The target is an N-acetyltransferase domain-containing protein.

Target sequence: MQRLLATLDRLPMDSHPTPALCTERLLLRPLELADADAIQQLFPQWEVVRYLNALVPWPYPADGALSFLRDMALPAMARGTQWHWTLRLRSNPGQMIGSISLMDEADNNRGFWLAPPWQGQGYMSEACKVVDHYWFEVLQRPLMRVPKAAPNQGSRRISERAGMRLIRSEDGEFVSGRFPVDIWEITREQWRRLR

Starting minibinder sequence: SLTPEELKEKLLSYSALGDDEELKKIIKAMDDNPEYDWAKASAESLIAMYDYFERQGEYEYSDTVFTIMVYNGYAGNRVLKIR

A model of the two together, with the target as the first chain:
């Protein structure tokens, strides 16, 4: 299969725009400005934001989703330094249920949120699998690090099930208060072995 | 001796039958044919090969097929069984 493997050398993936992705149950659709209203409706819920970084304003501004899209997420996607997807069920693709993102940052490579009605059903773990494939095999990144509020058990379980290792804890600040931030890591080689 | 189109037709036929021994032979013949371009493979061919390589535990190859699908815009409208 030498010619198959050599094909990767001819694919300029470093300039490729954020692709749509799908899984058994999910459609991951690239973030666009028209998503502002759905994010404004779903994201500003305490159960969604309480363990997010304190830079998320609370109470959430009336234009918070639009400002995020216009001023931060879409420009970063255009620069090729961040990748943002909305999450949707393939059975109901018109309904946003959350978001997942990748970022070329030192200690924050993946972030996500899921609206409460869809939590606890394995959707985010399913989304992480396809997004991690994109990060490690398409983008060829050598490792992934993610920050988690220490008391956030749901997010911790996702990292543990993916085979990530806790490498550092430090002081953190979150919407709900001050907690340790745990930095989780998996290398591309570790990720390839677990699949 | 088989053309890229003939190789594609055989691939899809053996994939539909689940004949992994013939799939192995056809996929090797495709890779040995200098006229066959993996970067331009059809979505249905890529899916058949992805599923085959996943069944065989050949993850370096299935991951390469996944990247080709992403490059060609197929990964958002065709379900792959991601481990």

Every structure and binding outcome here comes from computation, and none from measurement.

## Candidate 1: W38F

Under W38F, predicted affinity for the target drops sharply. In a binder loop, W38 lies against target M1, R3, L4 and T7, and the smaller phenylalanine keeps the last three but no longer reaches M1. Among other changes, binder A75 loses its backbone hydrogen bond to target C22. Thinner coverage of the target's N-terminus may contribute to the loss, and the starting design stays in place.

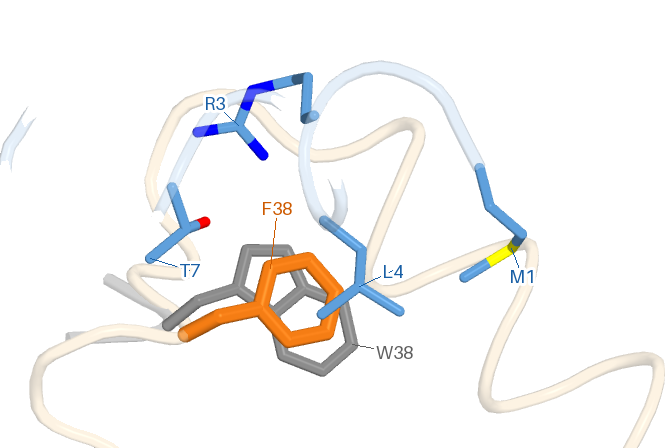
W38F beside target M1, R3, L4 and T7, with the old side chain gray, the new one orange and target residues blue. Each close-up shows one of several predicted models, with close polar atoms joined by dashes; the text goes by what most predictions agree on, which may be fewer bonds.

## Candidate 2: Y71I

Variant Y71I gives a predicted affinity gain. On binder helix 4, isoleucine meets the same target residues as tyrosine: L11, P12, M13 and H16. Binder T67 now reaches target M13 and binder L80 forms a backbone hydrogen bond with target C22, while binder W38 and I82 lose touch with target R3 and H133, respectively. A compact aliphatic side chain may let the helix settle better on this largely nonpolar patch. Y71I is carried forward.

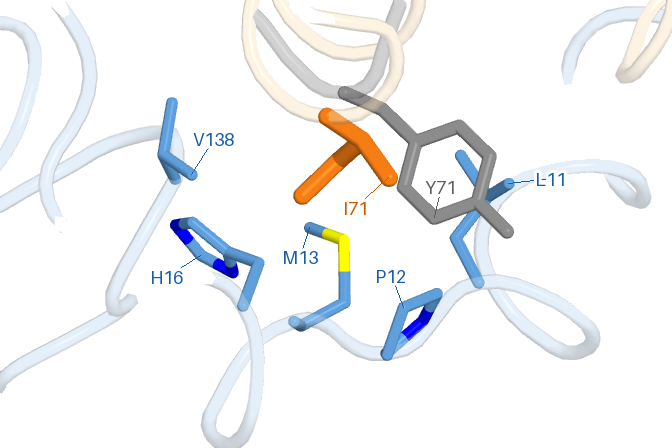
Y71I with target L11, P12, M13, H16 and V138.

## Candidate 3: Y36P/E60W

Computationally, the binder carrying Y36P/E60W binds far less favorably than the best design so far. Before the substitutions, binder loop residue Y36 hydrogen-bonds through its backbone to target R3, and E60 on binder helix 4 rests against target L5. The candidate has no reliable pose, so its contacts are unknown. Proline may distort the loop, or tryptophan may crowd the interface, but the two effects cannot be separated.

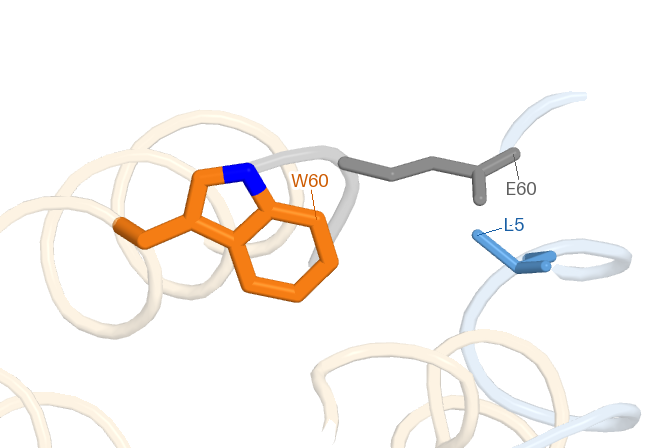
E60W near target L5, with the variant laid onto the earlier design's pose.

## Candidate 4: E60D/T64M

Prediction places E60D/T64M far below the best design so far. Both positions lie on binder helix 4, where E60 touches target L5 and T64 nestles among target L4, L5 and L8. No dependable complex emerges afterward. Methionine could be too long for the space among these leucines, and aspartate is both shorter than glutamate and less suited to a helix, so either may be responsible.

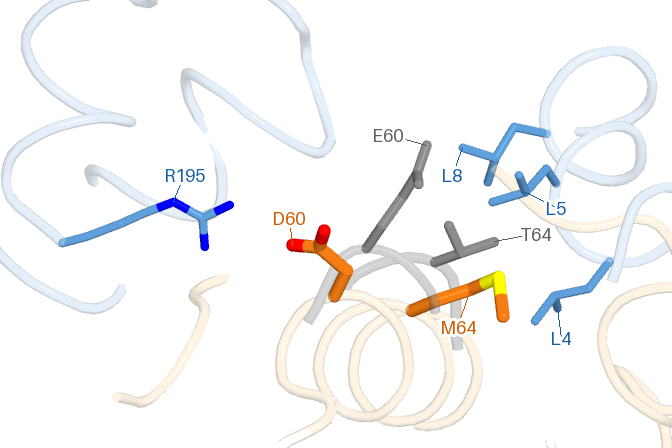
E60D/T64M laid onto the earlier design's pose, with target L4, L5, L8 and R195.

## Candidate 5: M30E

The modelled effect of M30E is strongly unfavorable for binding. M30, on binder helix 2, only grazes target R3, and the glutamate variant cannot be placed on the target with confidence. So slight a contact does not explain the result. One possibility is that methionine supports the binder's own packing, which a charge would disturb.

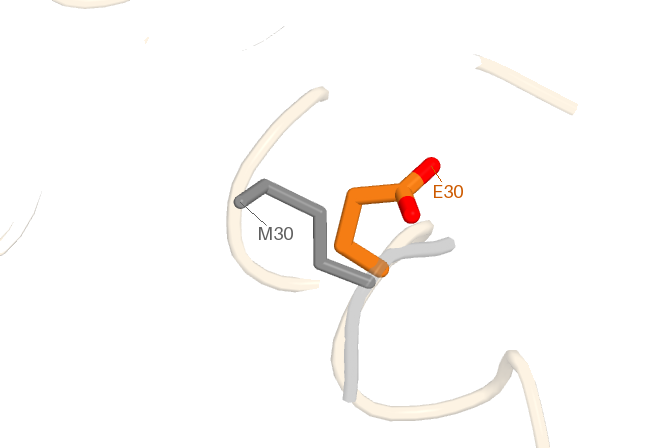
M30E, with no target residue close enough to be drawn.

## Candidate 6: W38F

Under W38F, now on the Y71I background, computed affinity falls steeply. The binder's loop tryptophan covers target M1, L4 and T7 in the best design so far, and phenylalanine leaves the binding mode uncertain. The larger ring appears to matter in this background as it does in the starting design.

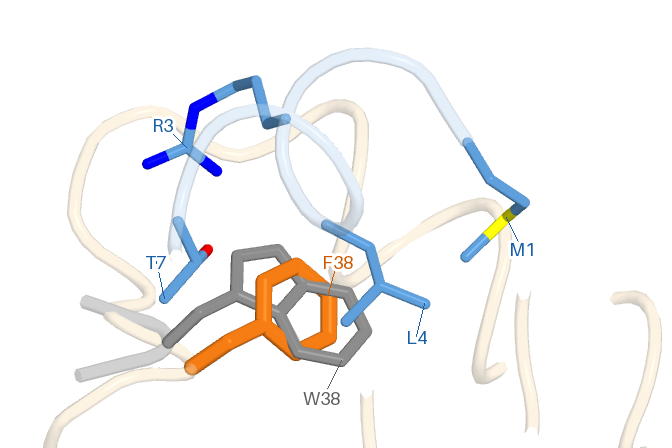
W38F with target M1, R3, L4 and T7.

## Candidate 7: D37W/I71L

Variant D37W/I71L brings a large predicted affinity loss. Binder loop residue D37 ordinarily forms a salt bridge with target R10, while binder I71 fits against target L11, P12, M13 and H16. The new pose is too uncertain to read. Tryptophan cannot supply the charge pairing, and leucine branches differently from isoleucine, but neither substitution is tested alone.

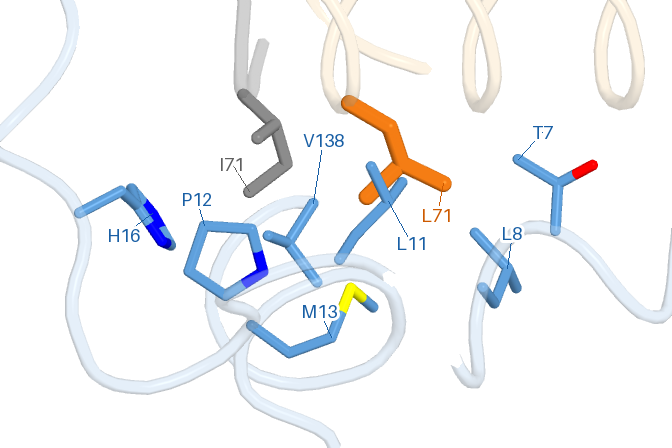
I71L laid onto the earlier design's pose, among target residues including L11, P12, M13 and H16.

## Candidate 8: D63M/R83G

Computationally, D63M/R83G binds much less well than the best design so far. On binder helix 4, D63 makes a salt bridge with target R195 despite lying near the like charge of target E137. The binder's terminal R83 only brushes target R195. The candidate yields no trustworthy pose. Losing the salt bridge may cost more than relieving the repulsion returns, although the glycine could also contribute.

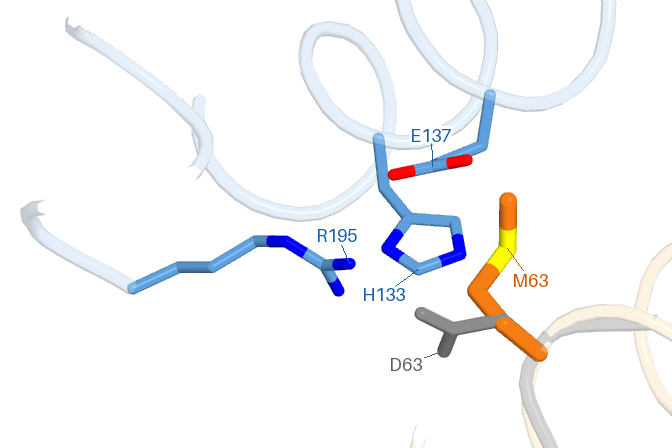
D63M laid onto the earlier design's pose, with target H133, E137 and R195.

## Candidate 9: F66H

F66H ranks far beneath the best design so far in predicted binding. F66 on binder helix 4 leans against target H133, and with histidine the binder's placement is unresolved. A smaller, more polar ring is plausibly a poor replacement on this hydrophobic face of the helix.

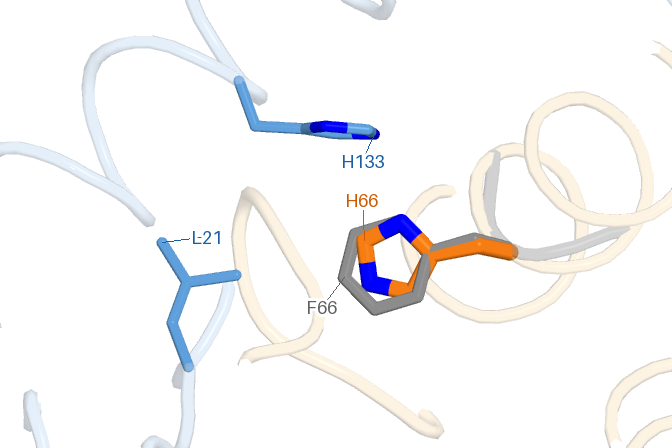
F66H laid onto the earlier design's pose, with target L21 and H133.

## Candidate 10: I82P

The expected effect of I82P is unfavorable for binding. In the binder's C-terminal loop, both isoleucine and proline touch target K129, and binder D63 even gains a hydrogen bond to target H133. The contacts do not account for the decline, though proline may restrict the backbone of the tail.

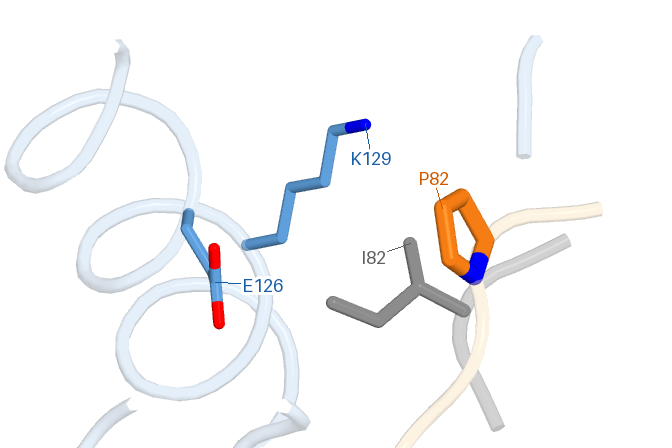
I82P with target E126 and K129.

## Candidate 11: V79R

Under V79R, predicted affinity goes down. Binder loop residue V79 sits against target T23, whereas arginine finds no stable partner and the pose shifts. Binder A39 picks up target L11 and binder I47 picks up target C22 and T23. Meanwhile, binder T67 and V70 both lose target V138, and T67 also loses target M13. The new contacts apparently fail to compensate for the loosening of helix 4.

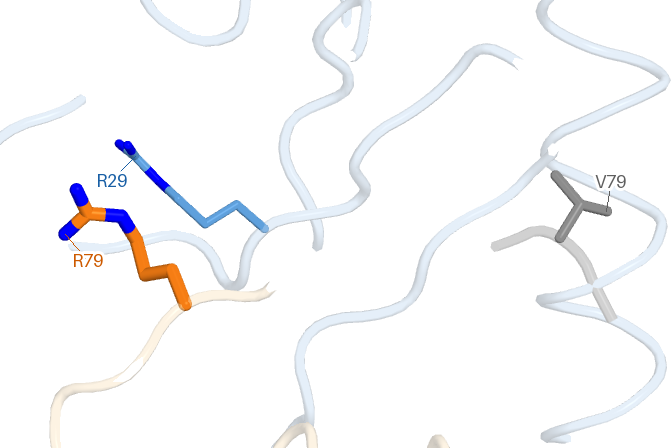
V79R near target R29, with the old binder laid onto the new pose.

## Candidate 12: R78I

Variant R78I yields a gain in predicted affinity. This binder loop position has only glancing contact with target C22 before and after, and the backbone hydrogen bond between binder L80 and target C22 disappears. These contacts leave the gain unexplained. Removing a flexible, charged side chain might favor a useful loop shape. R78I is carried forward alongside Y71I.

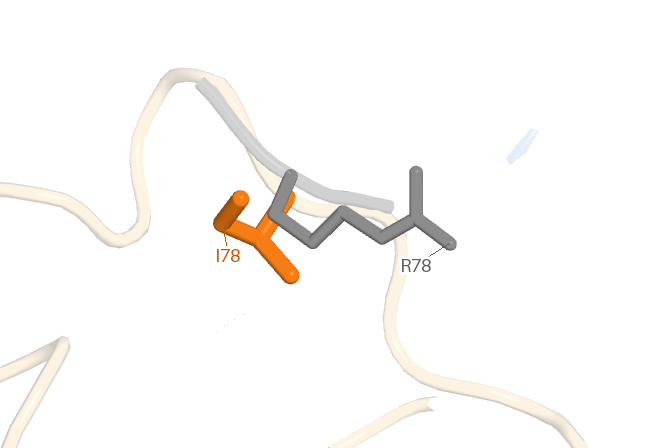
R78I, with no target residue near enough to appear.

## Candidate 13: W38F/L80F

Computationally, the binder carrying W38F/L80F binds more favorably than the best design so far. Binder F38 keeps target L4 and T7 and trades M1 for R3. In the binder's C-terminal loop, F80 retains leucine's contacts with target V130 and H133 and restores the backbone hydrogen bond to target C22. Binder N33 and Y36 lose their backbone hydrogen bonds to target R3, and binder I71 loses target M13.

Since W38F alone fares badly in earlier backgrounds, a better fit at position 80 is a plausible explanation. However, neither substitution is isolated in the presence of R78I, so the gain belongs to the pair. Both are carried forward.

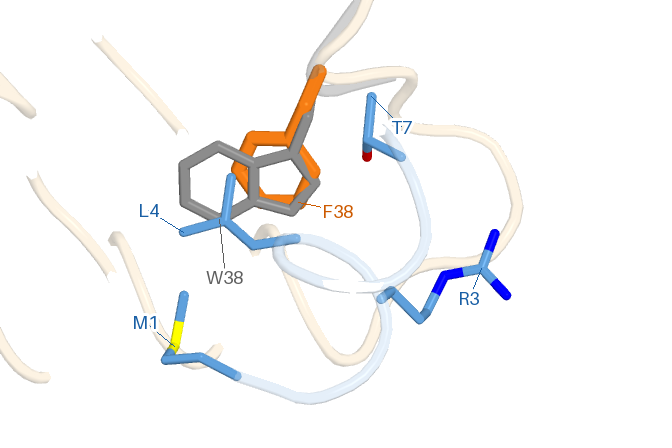
W38F against target M1, R3, L4 and T7.

## Candidate 14: D63L/I82H

Prediction puts D63L/I82H far below the best design so far. Binder L63 touches target H133 and R195 but cannot form aspartate's salt bridge, while binder H82 keeps target K129 and adds R195. Binder F66, T67 and F80 gain contacts along the target helix bearing K129, V130 and H133, but binder T67 and I71 lose target M13 and H16, respectively. As in candidate 8, the missing salt bridge is a reasonable suspect, though a second substitution again clouds the reading.

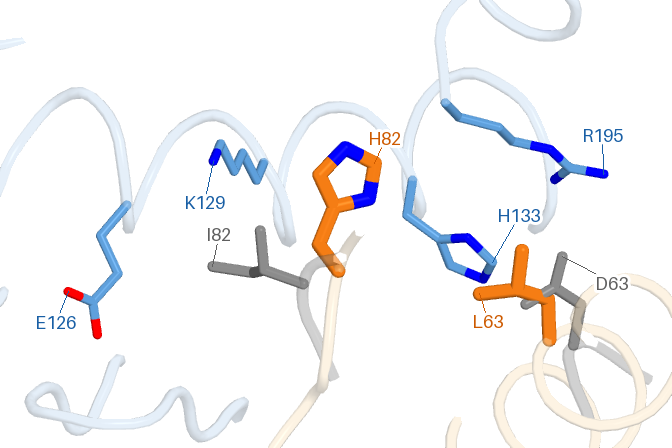
D63L/I82H with target E126, K129, H133 and R195.

## Candidate 15: V79R

The computed effect of V79R on the current background is roughly neutral for binding. This time the binder's arginine keeps valine's contact with target T23 and also reaches target E24 and R90. Its salt bridge with E24 may be offset by the positive charge of R90. The contrast with candidate 11 suggests that the surrounding sequence affects how arginine is accommodated. V79 is retained.

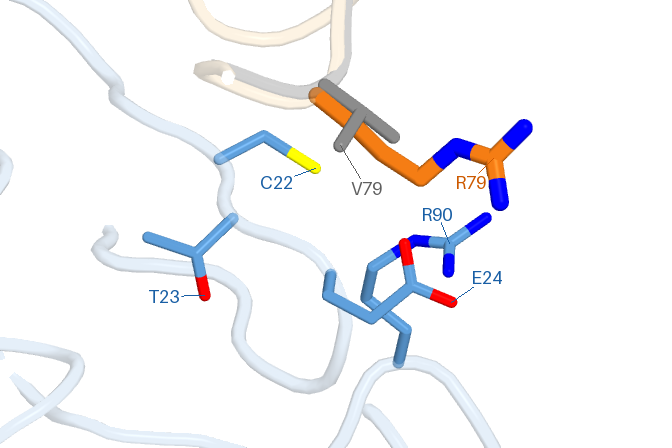
V79R with target C22, T23, E24 and R90.

## Candidate 16: I78T/I82V

Under I78T/I82V, predicted affinity holds about steady. In the binder's C-terminal loop, T78 skims target C22 just as isoleucine does, and V82 preserves the contact with target K129. Both positions seem to tolerate smaller side chains that keep isoleucine's branching near the backbone. Neither substitution is carried forward.

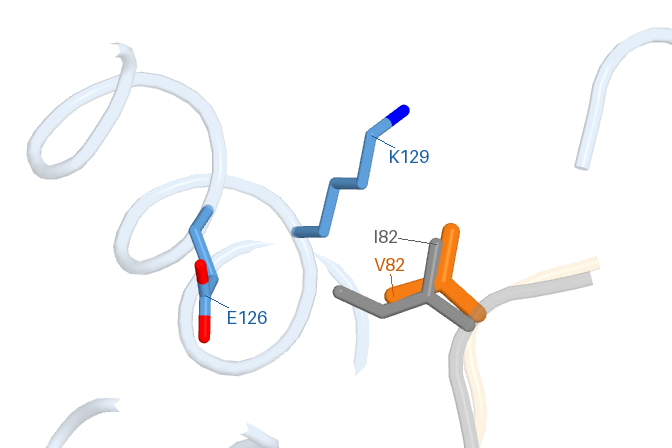
I82V with target E126 and K129.

## Candidate 17: F80I

Variant F80I shows a predicted affinity loss. Binder I80 keeps the backbone hydrogen bond to target C22 and still meets target V130 and H133. Binder I71 and R83 also gain contacts with target M13 and R195, respectively. No lost contact explains the result, but a flat aromatic ring may cover this surface better than a branched chain. F80 stays.

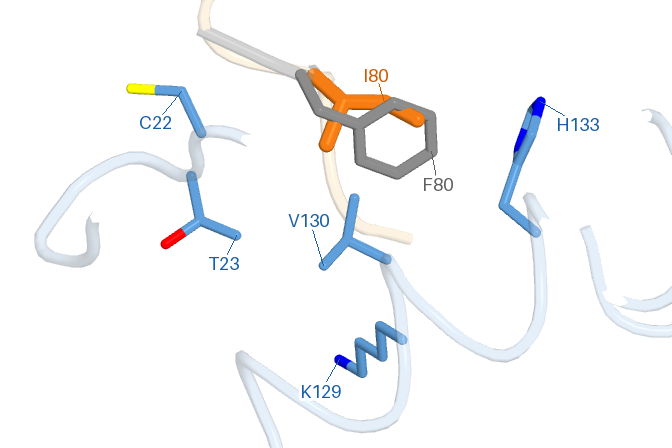
F80I with target C22, T23, K129, V130 and H133.

## What the predictions favor

The best design overall is candidate 13, which carries W38F/Y71I/R78I/L80F. Its interface is modelled with confidence, and its predicted binding is far better than that of the start.

Final sequence: SLTPEELKEKLLSYSALGDDEELKKIIKAMDDNPEYDFAKASAESLIAMYDYFERQGEYEYSDTVFTIMVINGYAGNIVFKIR

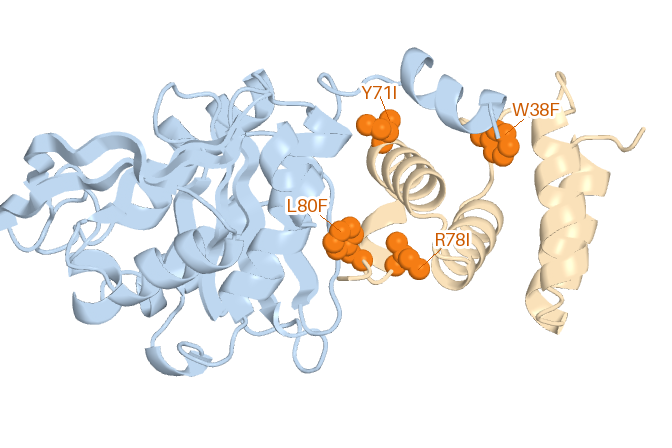
The whole final complex, with the target pale blue, the binder pale orange and the side chains that differ from the start as orange spheres.

The predictions favor a closely fitted, largely nonpolar face on binder helix 4. Binder Y61, T64, V65, T67 and I68 cover the target's N-terminal helix around L4, L5, T7 and L8, while binder F66 meets target H133 and binder V70 meets target P19, Y134 and V138. Phenylalanine is preferred to histidine at binder position 66, and isoleucine to tyrosine at 71, beside target L11, P12 and H16.

Polar contacts border this face. Binder D31 hydrogen-bonds to the backbone of target Q2, R3 and L4, and binder D37 and D63 pair with target R10 and R195, respectively. The predictions support keeping those two salt bridges, although each is removed only in double substitutions. Binder position 38 holds an aromatic ring against target L4 and T7, with phenylalanine faring well only in the company of R78I and L80F.

In the binder's C-terminal loop, the favored arrangement has G76 and F80 making backbone hydrogen bonds to target A20 and C22, with the phenylalanine ring against target V130 and H133. Isoleucine is preferred to arginine at binder position 78, and threonine there is tolerated together with valine at 82. Arginine at 79 offers no predicted advantage.

The predictions argue against glutamate at binder position 30 and proline at 82. They also disfavor Y36P/E60W and E60D/T64M, which both alter the surface facing the target's N-terminal helix.